The starting design is an antibody Fv that sits across one face of BamE from Ferrimonas, a subunit of the beta-barrel assembly machine. Its heavy chain lies mainly over a loop that follows a short helix, and its light chain over the neighbouring strands. All structures and binding effects described here are computational predictions rather than laboratory measurements.

Target sequence: MRWMGITVAALLLLSGCSRITQDNYDKLELGMSKADVEAVIGRADDCSGSMGTETCVWGTDQRQIKVGFAADRAMLFTHKGL

Starting design: VH: QVQLQESGPGLVAPSQSLSITCTVSGFSLTRNIVNWVRQPPGKGLEWLGMIFRDGGTMYNSALKSRLSISKDNSKSQVFLKMNSLHTDDTARYYCARVYKRYMDYWGQGTTVTVSS VL: DIVLTQSPASLSASVGETVTITCRASGNAYNNVAWYQQKQGKSPQLLVYYADNLADGVPSRFSGSGSGTQYSLKINSLQPDDFGSYYCQHDGIDMWTFGGGTKLEIK

Numbering is sequential along each chain; H: and L: mark the binder's heavy and light chains, and unprefixed residues belong to the target. H:I33, H:M50, H:V98 and L:W96 surround L30 in the loop, while H:M50, H:F52 and H:M58 cover M75. Salt bridges join H:R53 to E29 and H:D54 to R73, and the light chain follows the strand from L76 to H79. Each round modifies the template, the best design so far.

Round 1 combines H:D54F, L:Y30D, L:G92N and L:I93T. The original residues respectively pair with R73, rest on T78, graze M75, and contact T53, G68 and F69. Predicted affinity turns out far lower. No reliable pose emerges, so the loss cannot be apportioned, although giving up a salt bridge and nonpolar packing together is plausibly costly.

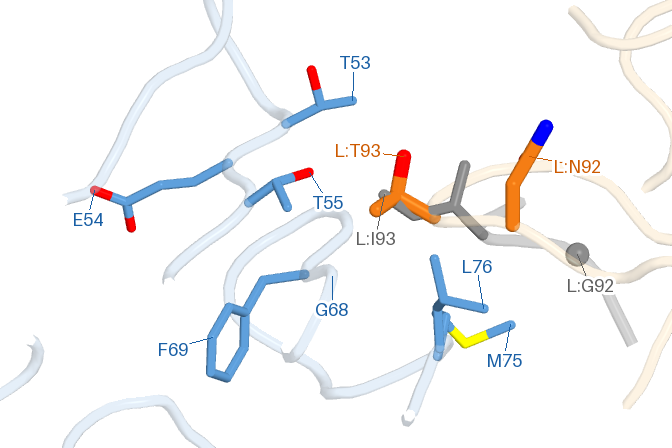
L:I93T and L:G92N near T53, G68, F69 and M75, with old side chains in gray, new ones in orange and target residues in blue. Only one of the repeated predictions is pictured each time, with dashes for its possible hydrogen bonds; the text goes by what most predictions agree on, which may be fewer bonds.

Round 2 makes H:I33Y and L:W96F, both at residues touching L30, along with L:Y30S beside T78 and L:A29F, where there is no stable contact. The predicted result is much worse. The complex is too uncertain to interpret, but reshaping two sides of the enclosure around L30 may disturb its fit.

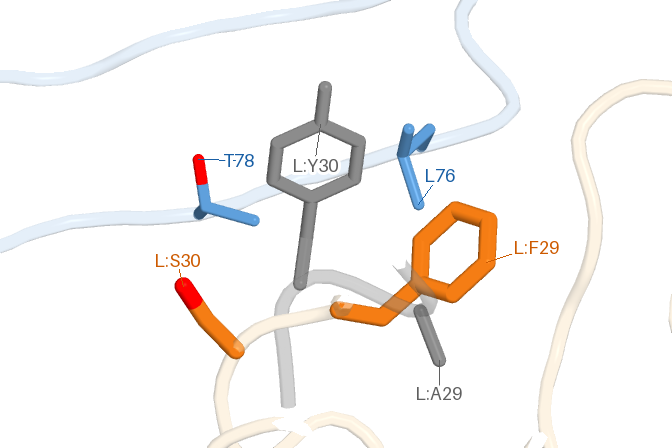
L:Y30S and L:A29F with L76 and T78.

Round 3 brings H:D54W, H:R101F, L:Y50N and L:I93M. H:D54 and L:I93 sit as described above; H:R101 touches Y25 and F77 and hydrogen-bonds to the L28 backbone, while L:Y50 lies on T78 and H79 and bonds to the H79 backbone. Swapped into the template, these substitutions severely impair modelled binding. Again there is no dependable pose to separate their effects.

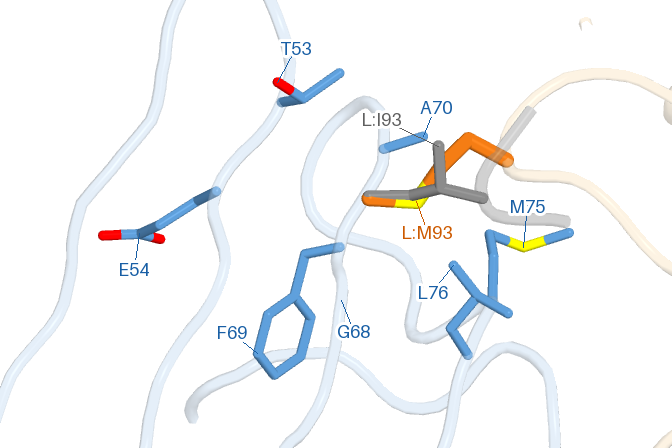
L:I93M with T53, G68, F69 and A70.

Round 4 tests H:R101Q alone, replacing the arginine that reaches Y25, L28 and F77. Following this substitution, the binder is predicted to bind more tightly. Glutamine packs against F77 and hydrogen-bonds to its backbone. A slimmer polar group may fit more easily than guanidinium, though the contacts alone do not explain the gain. H:Q101 enters the template.

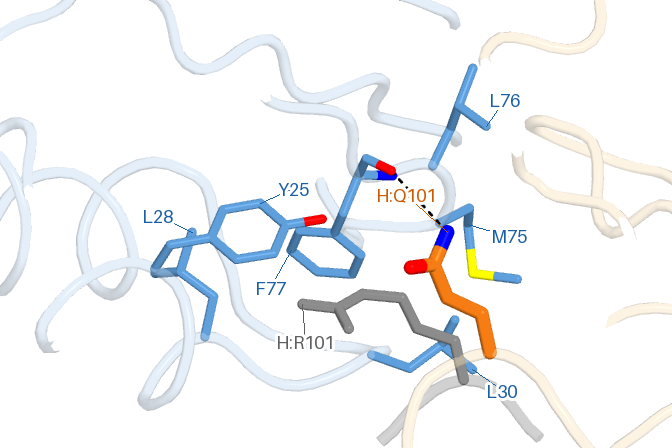
H:R101Q with Y25, L28 and F77.

Round 5 combines H:R53L, L:Y50N, L:H90W and L:G92L. H:R53 pairs with E29 and bonds to the L30 backbone, L:Y50 covers T78 and H79, and the other two barely reach L76 and M75, respectively. We would expect this variant to bind more weakly than the template. L:N50 only brushes the target, the other new residues make no lasting contact, and the bond from L:N32 to the F77 backbone disappears. Added contacts from H:V98 and H:K100 apparently fail to compensate.

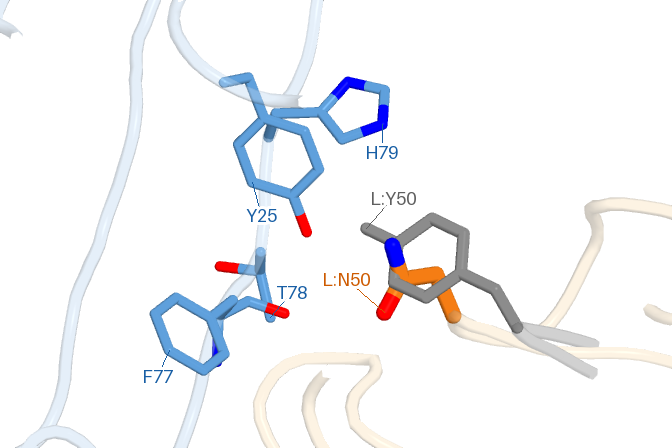
L:Y50N with Y25, F77, T78 and H79.

Round 6 introduces H:G56R at a glycine just within reach of R73. Predicted affinity falls relative to the template. The new arginine packs against R73, and repulsion between the two positive charges probably outweighs the extra contact.

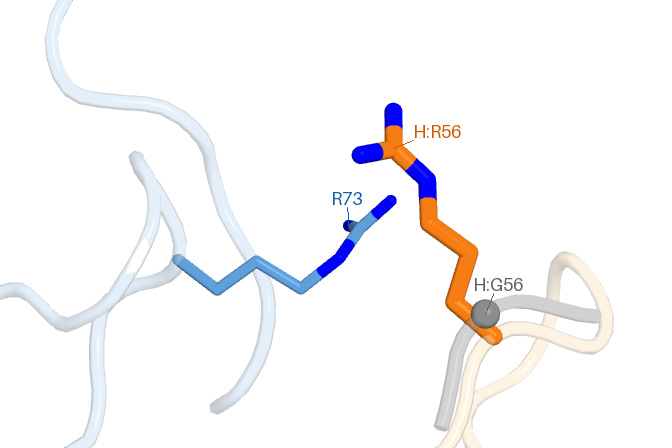
H:G56R beside R73.

Round 7 makes H:R53Y, replacing the partner of E29 and the L30 backbone. Computed affinity turns out lower. Tyrosine preserves a hydrogen bond to the L30 backbone and packs on G31, but cannot form the salt bridge, suggesting that charge is what matters here.

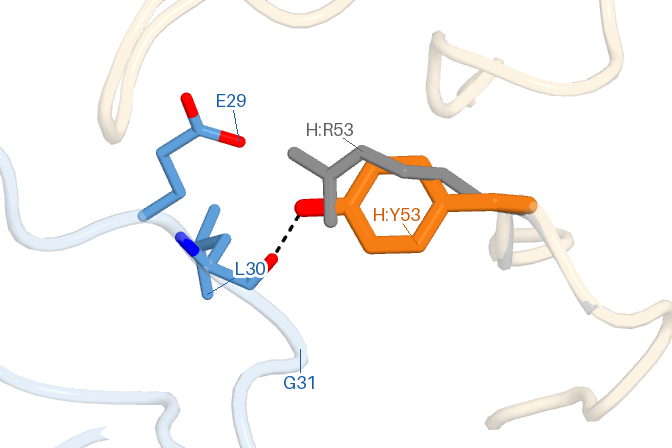
H:R53Y with E29, L30 and G31.

Round 8 combines H:Q101K, L:Y30W, L:I93L and L:D94M. The outgoing residues respectively engage F77, rest on T78, cover T53, G68 and F69, and graze A70. In a word, the prediction is better. H:K101 packs on L28 and F77 and bonds to the L28 backbone. The larger ring of L:W30 spans K66, L76 and T78, while its backbone bonds to T78. L:L93 adds A70, L:M94 meets T53, and H:K100 gains contacts with E29 and L30. Broader packing probably helps, although no substitution can be credited individually. All four are carried forward.

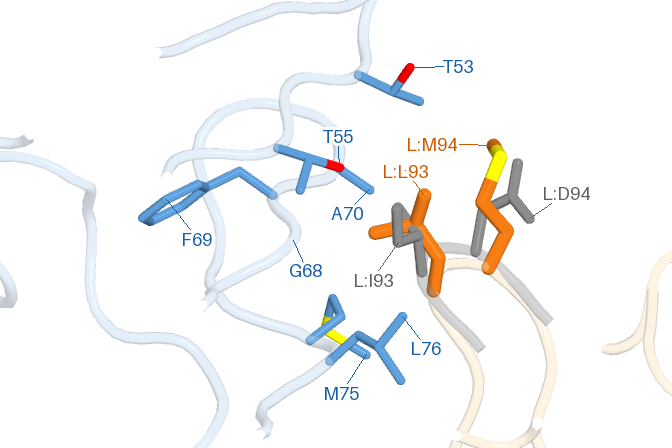
L:I93L and L:D94M with T53, G68, F69 and A70.

Round 9 makes H:D54N, L:N32Y, L:Y50G and L:L93I. In the template, H:D54 pairs with R73, L:N32 touches L76 and bonds to the F77 backbone, L:Y50 packs and bonds at T78 and H79, and L:L93 spans T53 and G68 to A70. Together these substitutions greatly impair predicted binding. L:Y32 keeps the backbone bond and L:I93 shifts toward M75, but H:N54 scarcely reaches R73, L:G50 has no stable contact, and H:M50 and H:V98 leave L30. Losing several anchors at once is the likely cause.

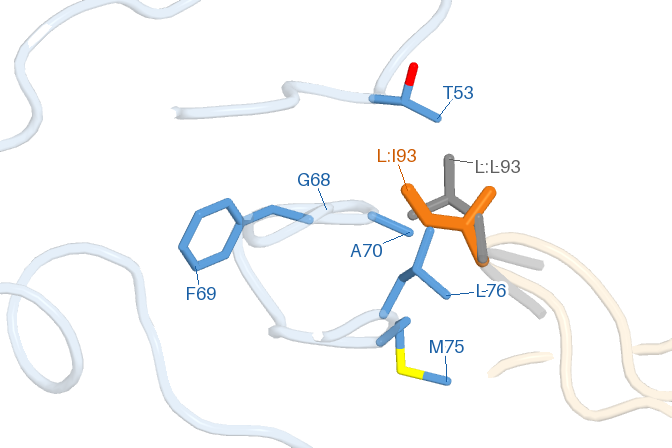
L:L93I with T53, G68, F69, A70 and M75.

Round 10 pairs L:N32F, at the residue engaging L76 and the F77 backbone, with L:D91G, at one that lightly touches M75 and L76. The resulting binder is expected to bind more tightly. L:F32 gives up the hydrogen bond but packs on both L76 and F77, while L:G91 remains marginal. H:K100 gains a salt bridge to E29 and loses its bond to the D26 backbone, and L:L93 trades T53 and A70 for L76. Adding a ring and removing a carboxylate may both suit this hydrophobic patch. The pair joins the template.

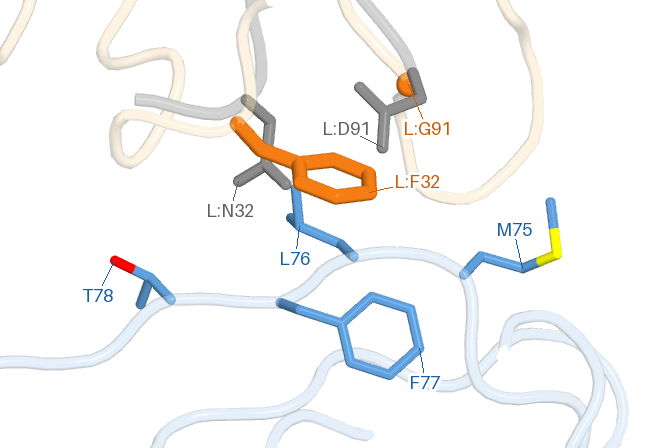
L:N32F and L:D91G with M75, L76 and F77.

Round 11 combines L:F32Y, at the ring on L76 and F77, with L:Y50I, at the ring on T78 and H79. Binding is expected to be weaker than the template's. L:Y32 bonds to Y25 but leaves L76, L:I50 makes no persistent contact, and H:K100 loses E29. Isoleucine probably lacks the reach of tyrosine, as well as its hydroxyl, though either substitution could be responsible.

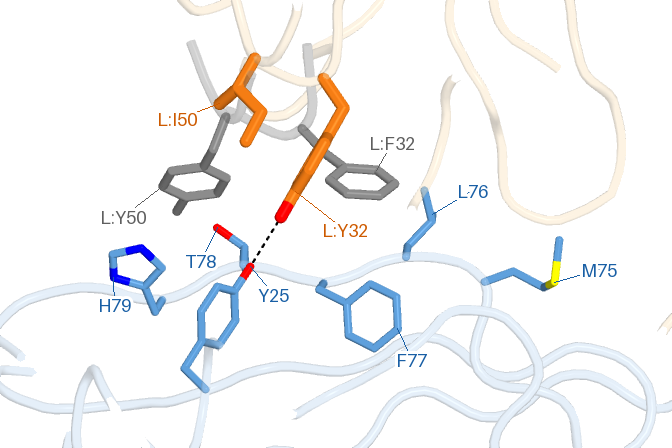
L:F32Y and L:Y50I with Y25, L76, F77, T78 and H79.

Round 12 tests H:R53K, again at the arginine engaging E29 and the L30 backbone. Predicted affinity stays about level, and the template keeps arginine. Lysine retains the salt bridge without the backbone bond, the reverse of tyrosine in round 7. The comparison suggests that the salt bridge is the more valuable interaction.

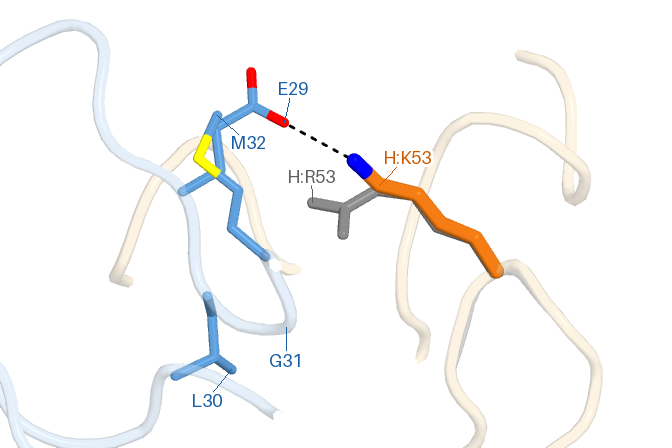
H:R53K with E29, L30 and G31.

Round 13 pairs H:F52E, where the ring contacts G31, R73 and M75, with H:R53N, at the partner of E29. Modelled affinity turns out far lower. No trustworthy pose is obtained, but removing a ring and a positive charge while adding an acid in the vicinity of E29 could account for it.

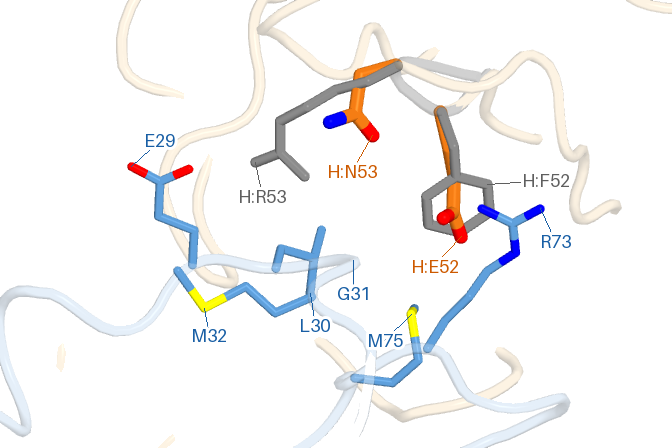
H:R53N and H:F52E laid onto the earlier design's pose, with E29, G31, R73 and M75.

Round 14 combines H:I33L, against L30, with L:Y50T, at the tyrosine holding T78 and H79. The computed outcome is worse. H:L33 still packs on L30, whereas L:T50 only skims Y25 and H79. The lost tyrosine contacts seem the likelier cause, although the two substitutions are not tested separately.

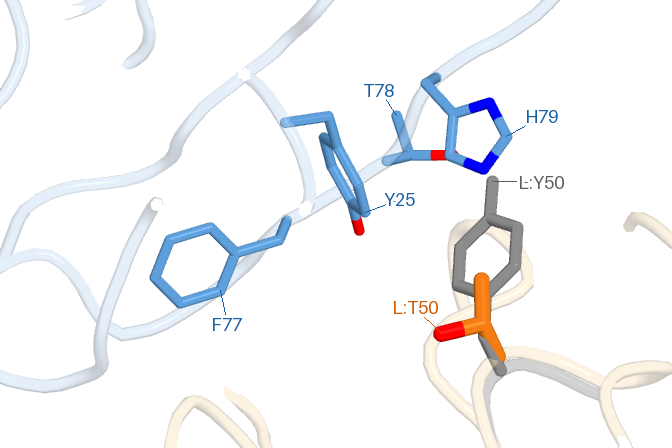
L:Y50T with Y25, T78 and H79.

Round 15 makes H:K101F. The lysine now packs on Y25, L28 and F77 and bonds to the backbones of Y25 and L28. Placed in the template, phenylalanine impairs predicted binding. It packs on L30, M75, L76 and F77 but offers no hydrogen bond, while H:V98 loses L30 and H:K100 loses E29. The ring appears to gain its contacts at its neighbours' expense.

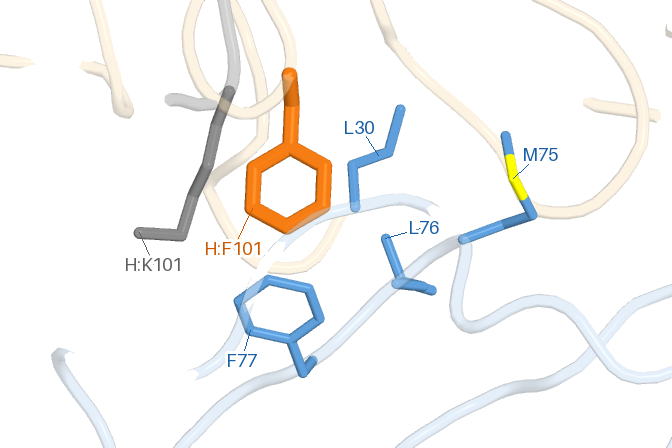
H:K101F with L30, M75, L76 and F77, the old binder laid onto the new pose.

Round 16 introduces L:G91F at the glycine bordering M75 and L76. The binder is then predicted to bind much less tightly. The ring hardly touches L76, yet H:M50 loses L30 and H:K100 loses E29. The effect is probably indirect, with added bulk disturbing the arrangement of the binding loops.

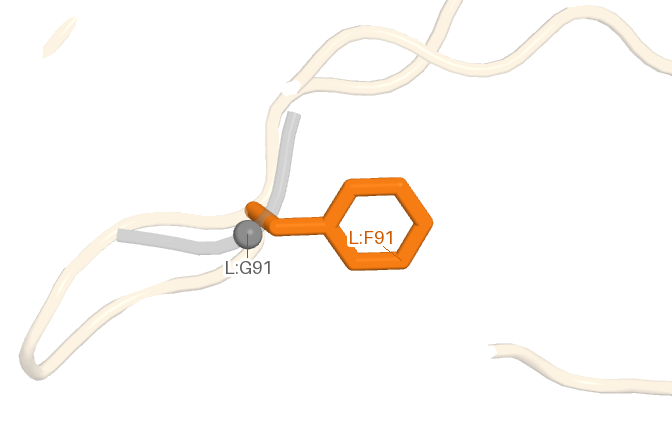
L:G91F, with no target residue close enough to be drawn.

Round 17 tests H:K101Y, replacing the lysine that engages Y25, L28 and F77. We would expect far weaker binding than the template's. Tyrosine packs on L30 and L76 and bonds to the F77 backbone, but H:M50 and H:V98 lose L30, and H:K100 no longer packs on E29. Since glutamine makes a bond to the same backbone with a favourable result, the rigid ring is the likely problem, as with phenylalanine.

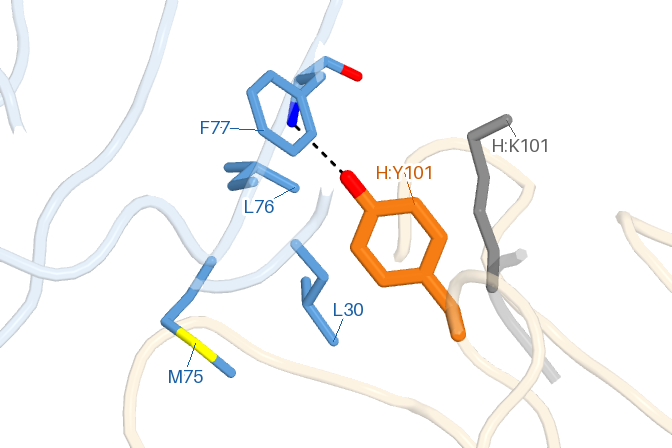
H:K101Y with L30, M75, L76 and F77, the old binder laid onto the new pose.

The best design is the template from round 10, carrying H:R101K, L:Y30W, L:N32F, L:D91G, L:I93L and L:D94M. Its interface is modelled with confidence, and it is predicted to bind far better than the starting design.

Final design: VH: QVQLQESGPGLVAPSQSLSITCTVSGFSLTRNIVNWVRQPPGKGLEWLGMIFRDGGTMYNSALKSRLSISKDNSKSQVFLKMNSLHTDDTARYYCARVYKKYMDYWGQGTTVTVSS VL: DIVLTQSPASLSASVGETVTITCRASGNAWNFVAWYQQKQGKSPQLLVYYADNLADGVPSRFSGSGSGTQYSLKINSLQPDDFGSYYCQHGGLMMWTFGGGTKLEIK

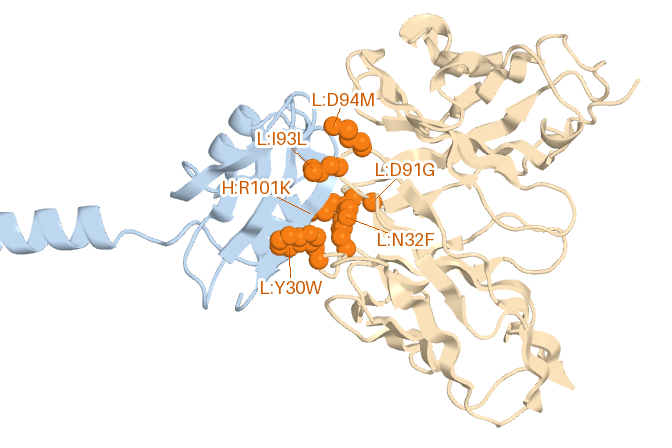
The final complex, with the target in pale blue, the binder in pale orange and side chains that differ from the start as orange spheres.

Against this target, the predictions favor a hydrophobic centre bordered by complementary charges. L30 and M75 are covered by H:I33, H:M50, H:F52, H:M58, H:V98 and L:W96. E29 calls for a positive side chain at H:53, either arginine or lysine, and also pairs with H:K100. R73 is matched by H:D54, while H:101 suits a flexible polar residue, such as lysine or glutamine, that can reach the target's backbone.

Along L76 to H79, the favored design presents aromatic rings at L:W30, L:F32 and L:Y50, with L:L93 on G68, F69 and L76 and a glycine at L:91. Support for these choices comes mostly from combined substitutions, as does the finding that every variant lacking L:Y50 or H:D54 fares worse. The clearest things to avoid, each tested alone, are a ring at H:101 or L:91, an arginine at H:56 beside R73, and loss of the positive charge at H:53.